The starting design was a helical minibinder of 90 residues that rested mainly on its third and fourth helices, against a largely hydrophobic patch of a hydrogenase maturation protease from Acidobacteriota.

Target sequence: MHPRSRLPPPGPGRLAARVLCLGNELLADDALGAAVAAELERLGPEGVEVVFTPLTGFYLLEHLLDTPRLVVVDTIVSGAAPPGTIRTFREEDVQTPPGGSPHYVGLFEALAAARALGLAAPGEITLLAVEAADCSTVGGAMHPAVKAALPQVVRRVLNLLNGAGG

Starting design: QKKKKDNIELIEALLKIVKKEKKGGKDDPDDADKLWKEFFKAFDENGNPKLGKLFFKFFGENGDDFDEVLDKMAKILEKLLKRLKKALKQ

Modelled complex:
């Protein structure tokens, strides 16, 4: 892959990008990832695979591979911003991941392992982290501000997919 | 290509260690220590001690039952082996 170039159009059977949405549908605001995945699947962006999973760590490994670009969507409970606030982190920004999310713990370790083993890891990774109020109440409702952020999260994912090579 | 073969041999060695420990079948704290000593030796001989530290961080520093850890490790190692062999053929 040429550095700093736009991603090529997908060839037959190849992805241009994957959107990996993390979370657990049963845990209040942690359901945001499933909602983002459902909306992205409905929109059907060409050459993009959308995945929702509650898996963490090395169990994410298969979802990290065989895509040139990866956009990860997750929730955090950091207290650093109001619920519904969206923050974007590039791989180089996440040497010390922000606290408050159990889901991407081990993500970058699994990625490092994939690269060390010579597997087909993505050349570009972006994390979209959405501030949540509650990711632990079983059966809890999504906070209104987190729910209201859903269209903006989807829009930011689509913008990343269109502009990340530039 | 030589690196990919070396990594296949590493993963095969790790799987052998995991399968041996699964046959032992006891929740003995010394079993976990023995497994990790063998793992770190294998990673060291491969020239990849950082990878050994990554495996330990994910599997060795959690509260999971040792039998559950062994099952999870085996599944991941088998998937890695499949992918490494596929990559070697390419």
């Amino acid at each position: 892959m040429h550095p700093r170039s736009r991603l090529p159009p997908p060839g037959p059977g190849r992805l241009a990008a994957r959107v990996l949405c993390l979370g657990n549908e049963l845990l209040a605001d942690d359901a945001l990832g499933a909602a983002v995945a459902a909306e992205l699947e409905r929109l059907g962006p060409e050459g993009v695979e959308v995945v929702f999973t509650p898996l963490t760590g090395f169990y994410l490994l298969e979802h990290l591979l065989d895509t040139p670009r990866l956009v990860v969507v997750d929730t955090i409970v950091s207290g650093a911003a109001p619920p519904g606030t969206i923050r974007t982190f590039r791989e180089e920004d996440v040497q010390t991941p922000p606290g408050g999310s159990p889901h991407y713990v081990g993500l970058f370790e699994a990625l490092a392992a994939a690269r060390a083993l010579g597997l087909a890891a993505p050349g570009e990774i972006t994390l979209l982290a959405v501030e949540a109020a509650d990711c632990s109440t079983v059966g809890g409702a999504m906070h209104p501000a987190v729910k209201a952020a859903l269209p903006q999260v989807v829009r930011r994912v689509l913008n990343l997919l269109n502009g990340a090579g530039g | 290509q030589k690196k990919k073969k070396d990594n296949i041999e590493l993963i095969e060695a790790l799987l052998k260690i995991v399968k041996k420990e699964k046959k032992g079948g006891k929740d003995d704290p010394d079993d976990a220590d023995k497994l990790w000593k063998e793992f770190f030796k294998a990673f060291d001989e491969n020239g990849n001690p950082k990878l050994g530290k990554l495996f330990f961080k994910f599997f060795g520093e959690n509260g999971d039952d040792f039998d559950e850890v062994l099952d999870k490790m085996a599944k991941i190692l088998e998937k890695l082996l499949k992918r490494l062999k596929k990559a070697l053929k390419q």

All structures and binding outcomes here were computed, and none was measured.

The binder's helix 3 covered target Phe58, Ala112 and Ala113 and formed a salt bridge with Glu109. Helix 4 ran from target Tyr59 past Leu61 and Leu65 to Leu117 and Leu119.

The first mutant had phenylalanine in place of Lys79, a helix 4 residue that only grazed target Glu62. Predicted affinity was much higher, and this became the working design. The ring lay against target Leu61, Glu62 and Leu65, probably burying nonpolar surface that lysine had left exposed.

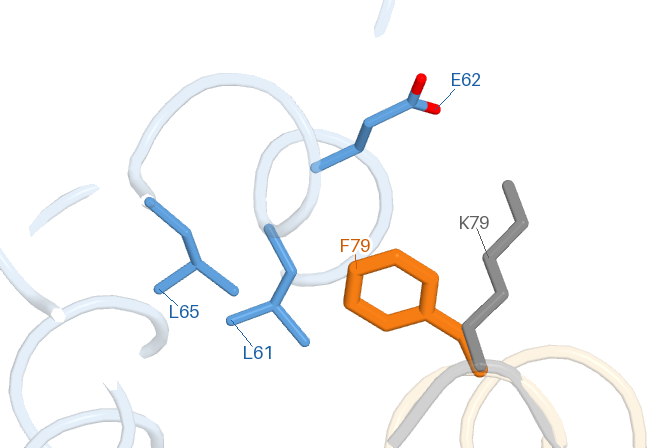
Phenylalanine (orange) in place of Lys79 (gray), with target Leu61, Glu62 and Leu65 (blue). In every panel, a dashed line is a polar contact in that particular model; only those that persist from model to model count as bonds in the text.

Next came alanine in place of Leu10, serine of Leu54, tryptophan of Phe59 and proline of Arg83. On the target, the old residues had respectively brushed Leu117, covered Glu109, Ala112 and Ala113, touched Phe58, and paired with Asp66. The modelled interface deteriorated sharply, leaving no reliable pose. Proline in a helix and lost hydrophobic packing were both plausible causes.

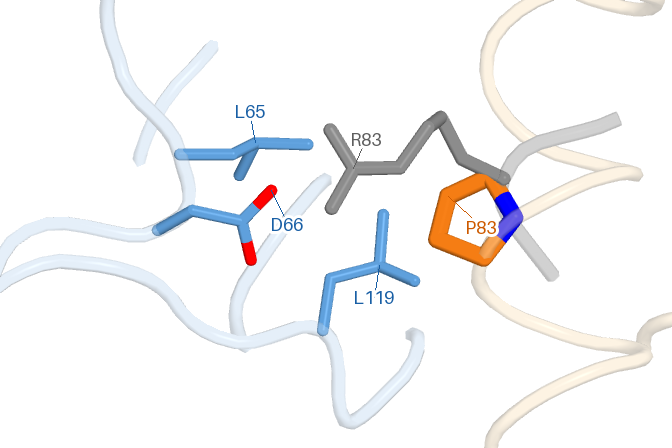
Proline in place of Arg83, with target Leu65, Asp66 and Leu119.

Another mutant put tyrosine in place of both Leu54 and Phe55, threonine in place of Phe59 and proline in place of Ile76. The last three had all contacted target Phe58. It was expected to be a far weaker binder and could not be placed confidently, perhaps because the pocket around that ring was disrupted.

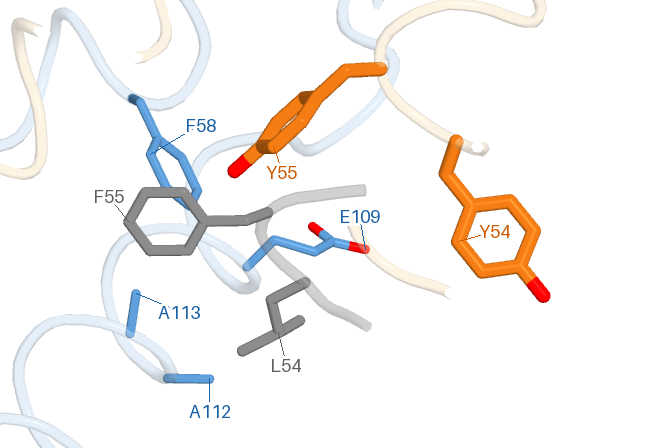
Tyrosines in place of Leu54 and Phe55, overlaid on the earlier pose, with target Phe58, Glu109, Ala112 and Ala113.

Serine in place of Ile76, which lay against target Phe58 and Tyr59, was tried alone. Predicted affinity was much lower. Serine reached only the first of those rings, suggesting that this design depended on isoleucine's wider coverage.

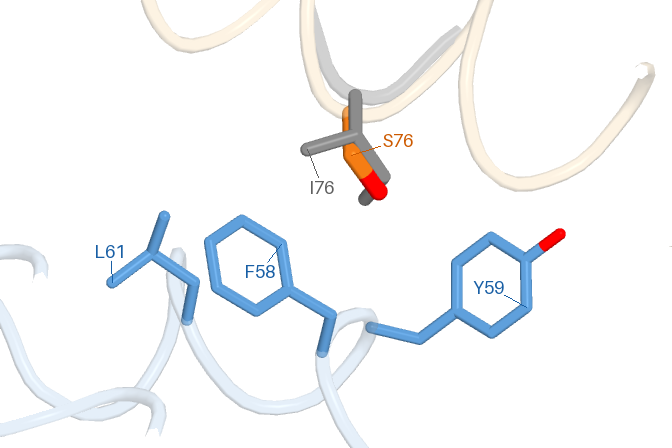
Serine in place of Ile76, with target Phe58, Tyr59 and Leu61.

Leucine in place of Ile11, near target Leu117, came with isoleucine in place of Phe55, leucine of Lys57 and valine of the binder's Phe58. The lysine had paired with target Glu109, and both rings had met target Phe58. The set was expected to hurt greatly, and no dependable pose emerged, possibly because the salt bridge and aromatic packing were removed together.

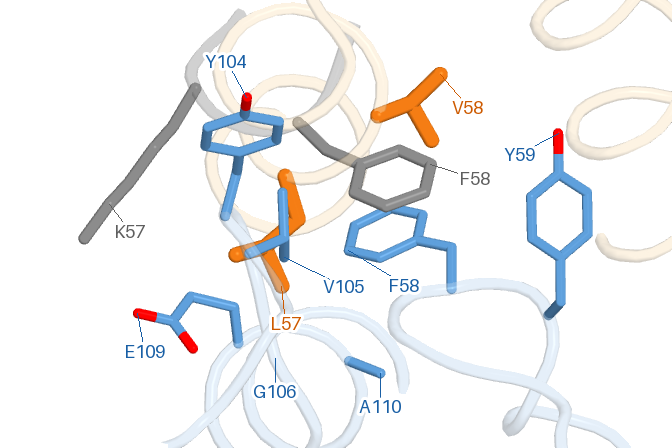
Valine in place of binder Phe58 and leucine of Lys57, overlaid on the earlier pose, with target Phe58, Tyr59 and Glu109.

The next mutant carried threonine in place of Ile11, phenylalanine of Leu51 and leucine of Arg83. Leu51 had rested on target Ala113 and Leu117, and Arg83 on target Leu65 and Asp66. Predicted affinity was far lower. With the pose uncertain, contacts could not explain why.

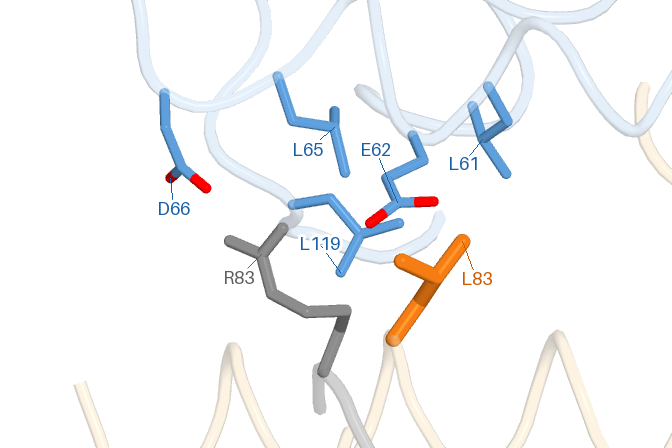
Leucine in place of Arg83, with target Leu61, Leu65 and Asp66.

Leucine in place of Arg83 was also combined with phenylalanine in place of Leu54, over the target's alanines, and aspartate of Ile76, beside its aromatic pair. The modelled interface deteriorated. Although the new ring reached target Phe58 and the aspartate hydrogen-bonded to target Tyr59, the bridge to Asp66 vanished and binder Phe79 left target Leu61 and Leu65. Those losses may have outweighed the gains.

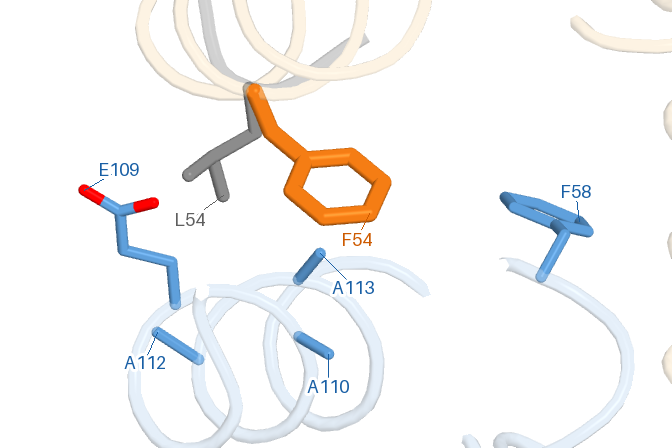
Phenylalanine in place of Leu54, with target Phe58, Glu109, Ala110 and Ala113.

Isoleucine in place of Leu10 and leucine of the loop residue Asn48, both peripheral, accompanied alanine in place of Ile76 and threonine of Leu84. Leu84 had contacted target Leu117 and Leu119. This mutant was expected to be a much weaker binder. Leu48 met target Ala116 and Leu117, but Ala76 missed target Tyr59 and Thr84 hardly reached its leucines, so thinner packing along helix 4 was a likely cause.

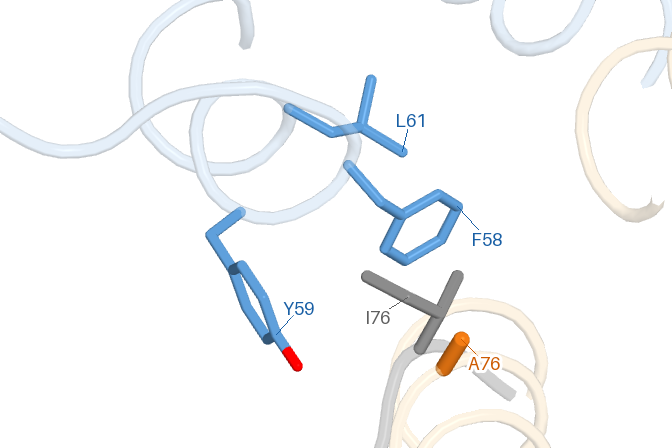
Alanine in place of Ile76, with target Phe58, Tyr59 and Leu61.

Then came isoleucine in place of Leu54, tyrosine of binder Phe58, and glutamate of both Lys72 and Lys86. The old ring had spanned target Gly57, Phe58 and Tyr59; Lys72 also touched that tyrosine, while Lys86 had no steady partner. Predicted affinity was higher, and all four substitutions entered the working design. Tyr58 hydrogen-bonded to the backbone of target Phe58 and reached Gly106, while Ile54 and Glu72 kept their predecessors' contacts. The new bond may have helped, though its effect was not isolated.

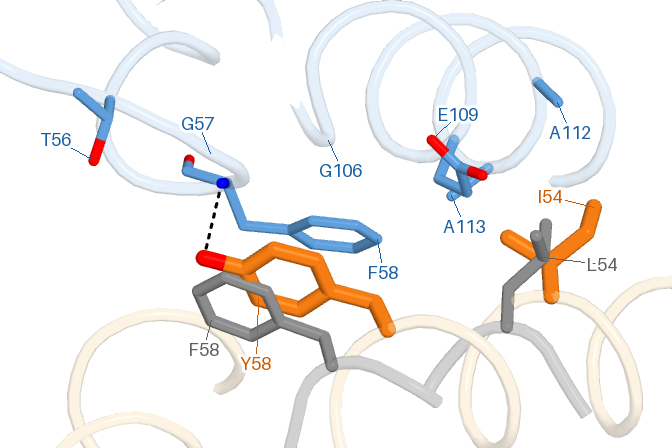
Tyrosine in place of binder Phe58 and isoleucine of Leu54, with target Gly57, Phe58, Gly106, Glu109 and Ala113.

Tryptophan in place of Phe59 and leucine of Ile76, both neighbours of target Phe58, were joined by glutamate in place of Arg83, the partner of target Asp66. The modelled interface deteriorated greatly. Both hydrophobic replacements still met the target ring, but Glu83 brought a negative charge close to Asp66, making repulsion a likely contributor.

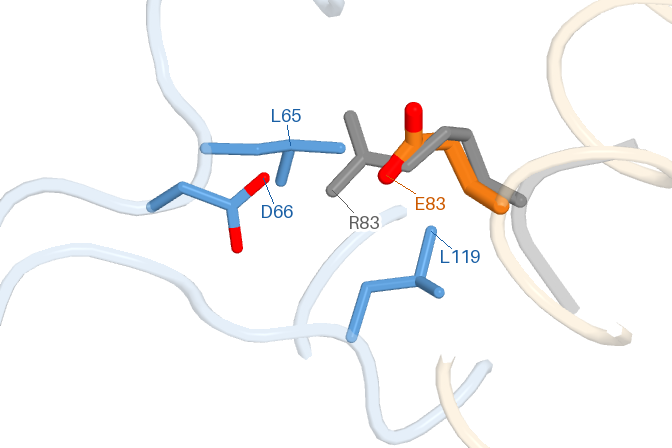
Glutamate in place of Arg83, with target Leu65, Asp66 and Leu119.

A further mutant had arginine in place of Leu51, leucine of Phe55 and phenylalanine of Tyr58. Leu51 had covered target Ala113, Ala116 and Leu117, Phe55 had skimmed Ala113, and Tyr58 had supplied the bond to the target backbone. Predicted affinity was much lower, with no trustworthy pose. A charge on the nonpolar patch may have compounded the loss of the hydroxyl.

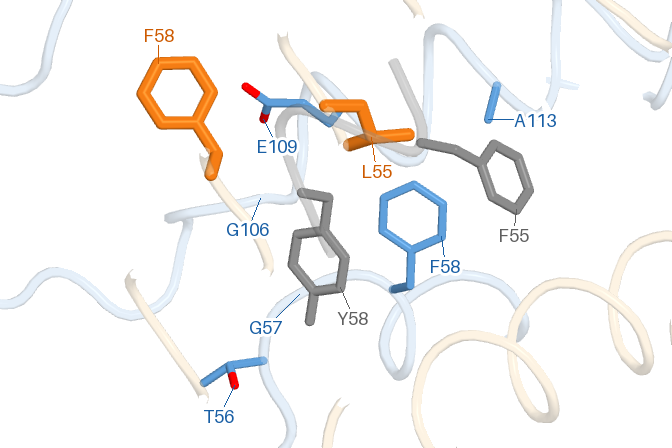
Phenylalanine in place of Tyr58 and leucine of Phe55, overlaid on the earlier pose, with target Gly57, Phe58 and Ala113.

Serine in place of Phe43, which had no stable target contact, came with serine in place of Ile76, against the target's aromatic pair, and lysine of Arg83, opposite target Asp66. The modelled interface improved, and this became the working design. Lys83 kept the salt bridge, Phe55 regained target Phe58, Tyr58 reached target Val105, and Glu72 took over from Tyr58 in bonding to the target Phe58 backbone. Ser76 alone had been unfavorable, so its effect apparently depended on the surrounding sequence or was offset by its companions.

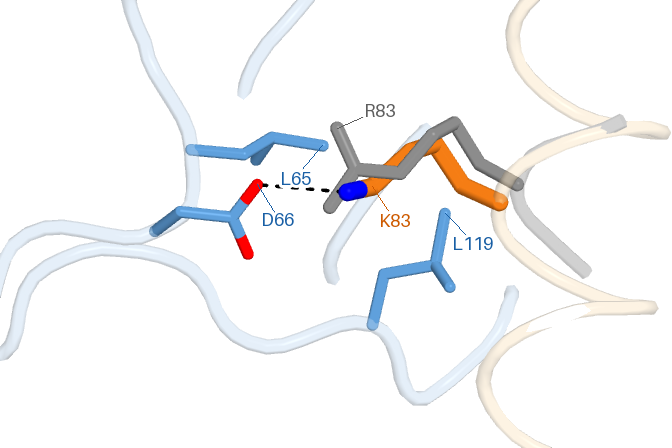
Lysine in place of Arg83, with target Leu65, Asp66 and Leu119.

Valine in place of Ile11 and isoleucine of Leu84, both on target Leu117, were tried with methionine in place of Ile54, on the target's alanines, and lysine of Phe55, on target Phe58. The result was expected to be a far weaker binder. Its placement was unresolved, but a charge beside the target ring was one possible cause.

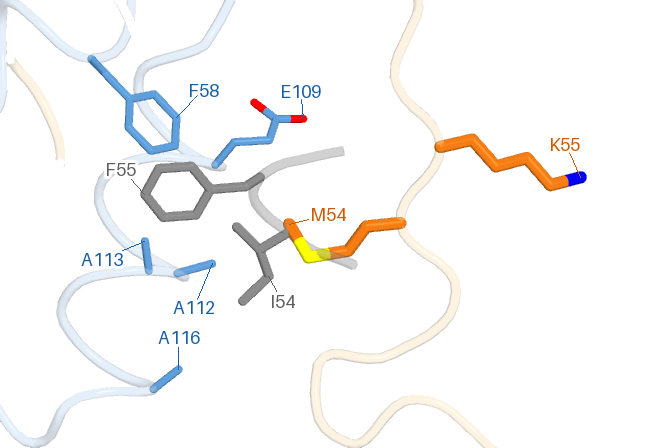
Methionine in place of Ile54 and lysine of Phe55, overlaid on the earlier pose, with target Phe58, Glu109 and Ala113.

Leucine in place of Phe55 altered that same contact with target Phe58 on its own. Predicted affinity was essentially unchanged, and the working design kept phenylalanine. Leucine still touched the ring, suggesting that hydrophobic bulk sufficed here.

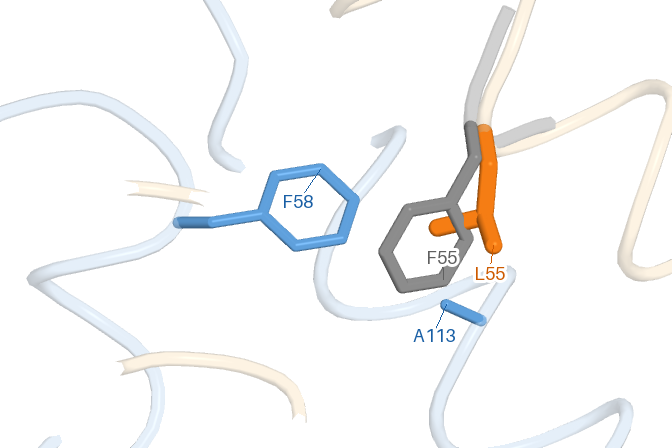
Leucine in place of Phe55, with target Phe58 and Ala113.

On helix 4, aspartate went in place of Glu72, methionine of Phe79 and valine of Lys83. The originals had together spanned target Phe58, Tyr59, Leu61, Glu62, Leu65 and Asp66. These substitutions were expected to hurt. Asp72 hydrogen-bonded to target Tyr59 but lost Phe58, and the other two no longer reached target Leu65 or Asp66. A new salt bridge from binder Lys82 to target Glu62 apparently did not compensate.

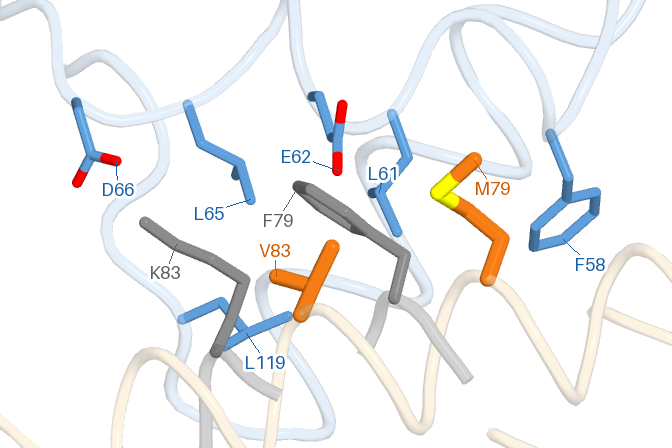
Valine in place of Lys83 and methionine of Phe79, with target Leu61, Glu62, Leu65 and Asp66.

Aspartate in place of Glu72, on target Phe58 and Tyr59, recurred with phenylalanine in place of Ala32, off the interface, and arginine of Lys83, paired with target Asp66. Predicted affinity was lower. Arginine preserved lysine's contacts and Phe32 made no lasting ones, whereas Asp72 again lost target Phe58, pointing tentatively to its shorter reach.

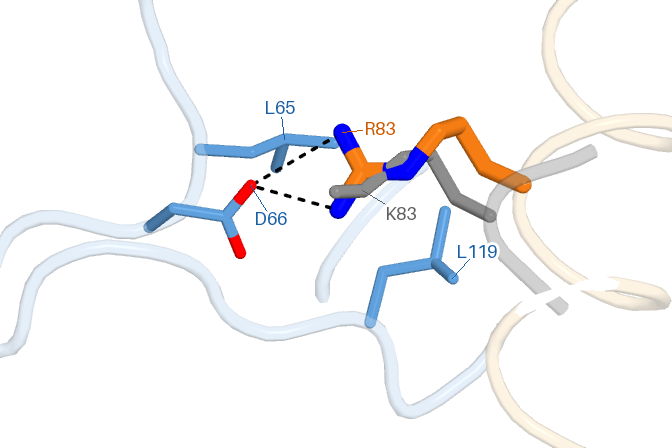
Arginine in place of Lys83, with target Leu65, Asp66 and Leu119.

The best design overall was therefore the one carrying Ser43, Ile54, Tyr58, Glu72, Ser76, Phe79, Lys83 and Glu86. Its interface was modelled with confidence, and it was expected to be a much stronger binder than the starting design.

Final design: QKKKKDNIELIEALLKIVKKEKKGGKDDPDDADKLWKEFFKASDENGNPKLGKIFFKYFGENGDDFDEVLDEMAKSLEFLLKKLKEALKQ

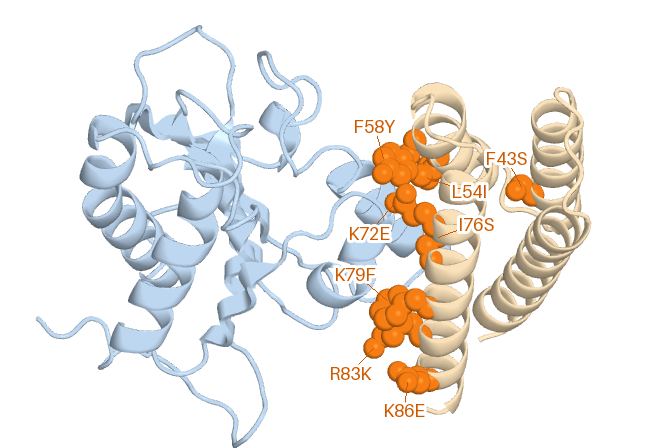
The final complex, with the target pale blue, the binder pale orange and side chains that differ from the start as orange spheres.

The predictions favored a binder that surrounded target Phe58 and covered the nearby leucines and alanines. The clearest gain was phenylalanine at binder position 79, over target Leu61 and Leu65. The favored arrangement also had aliphatic residues at 51, 54, 80 and 84, aromatic ones at 58 and 59, and phenylalanine or leucine at 55. At the rim, it had glutamate at 72 and positive side chains at 57 and 83 facing target Glu109 and Asp66, although most of these preferences rested on contacts or combined substitutions.

The predictions argued against proline in the interface helices, charges at binder positions 51 and 55, and an acidic or nonpolar residue at 83. A small side chain at 76 was accepted in only one combination, so it needed judging together with the rest of the design.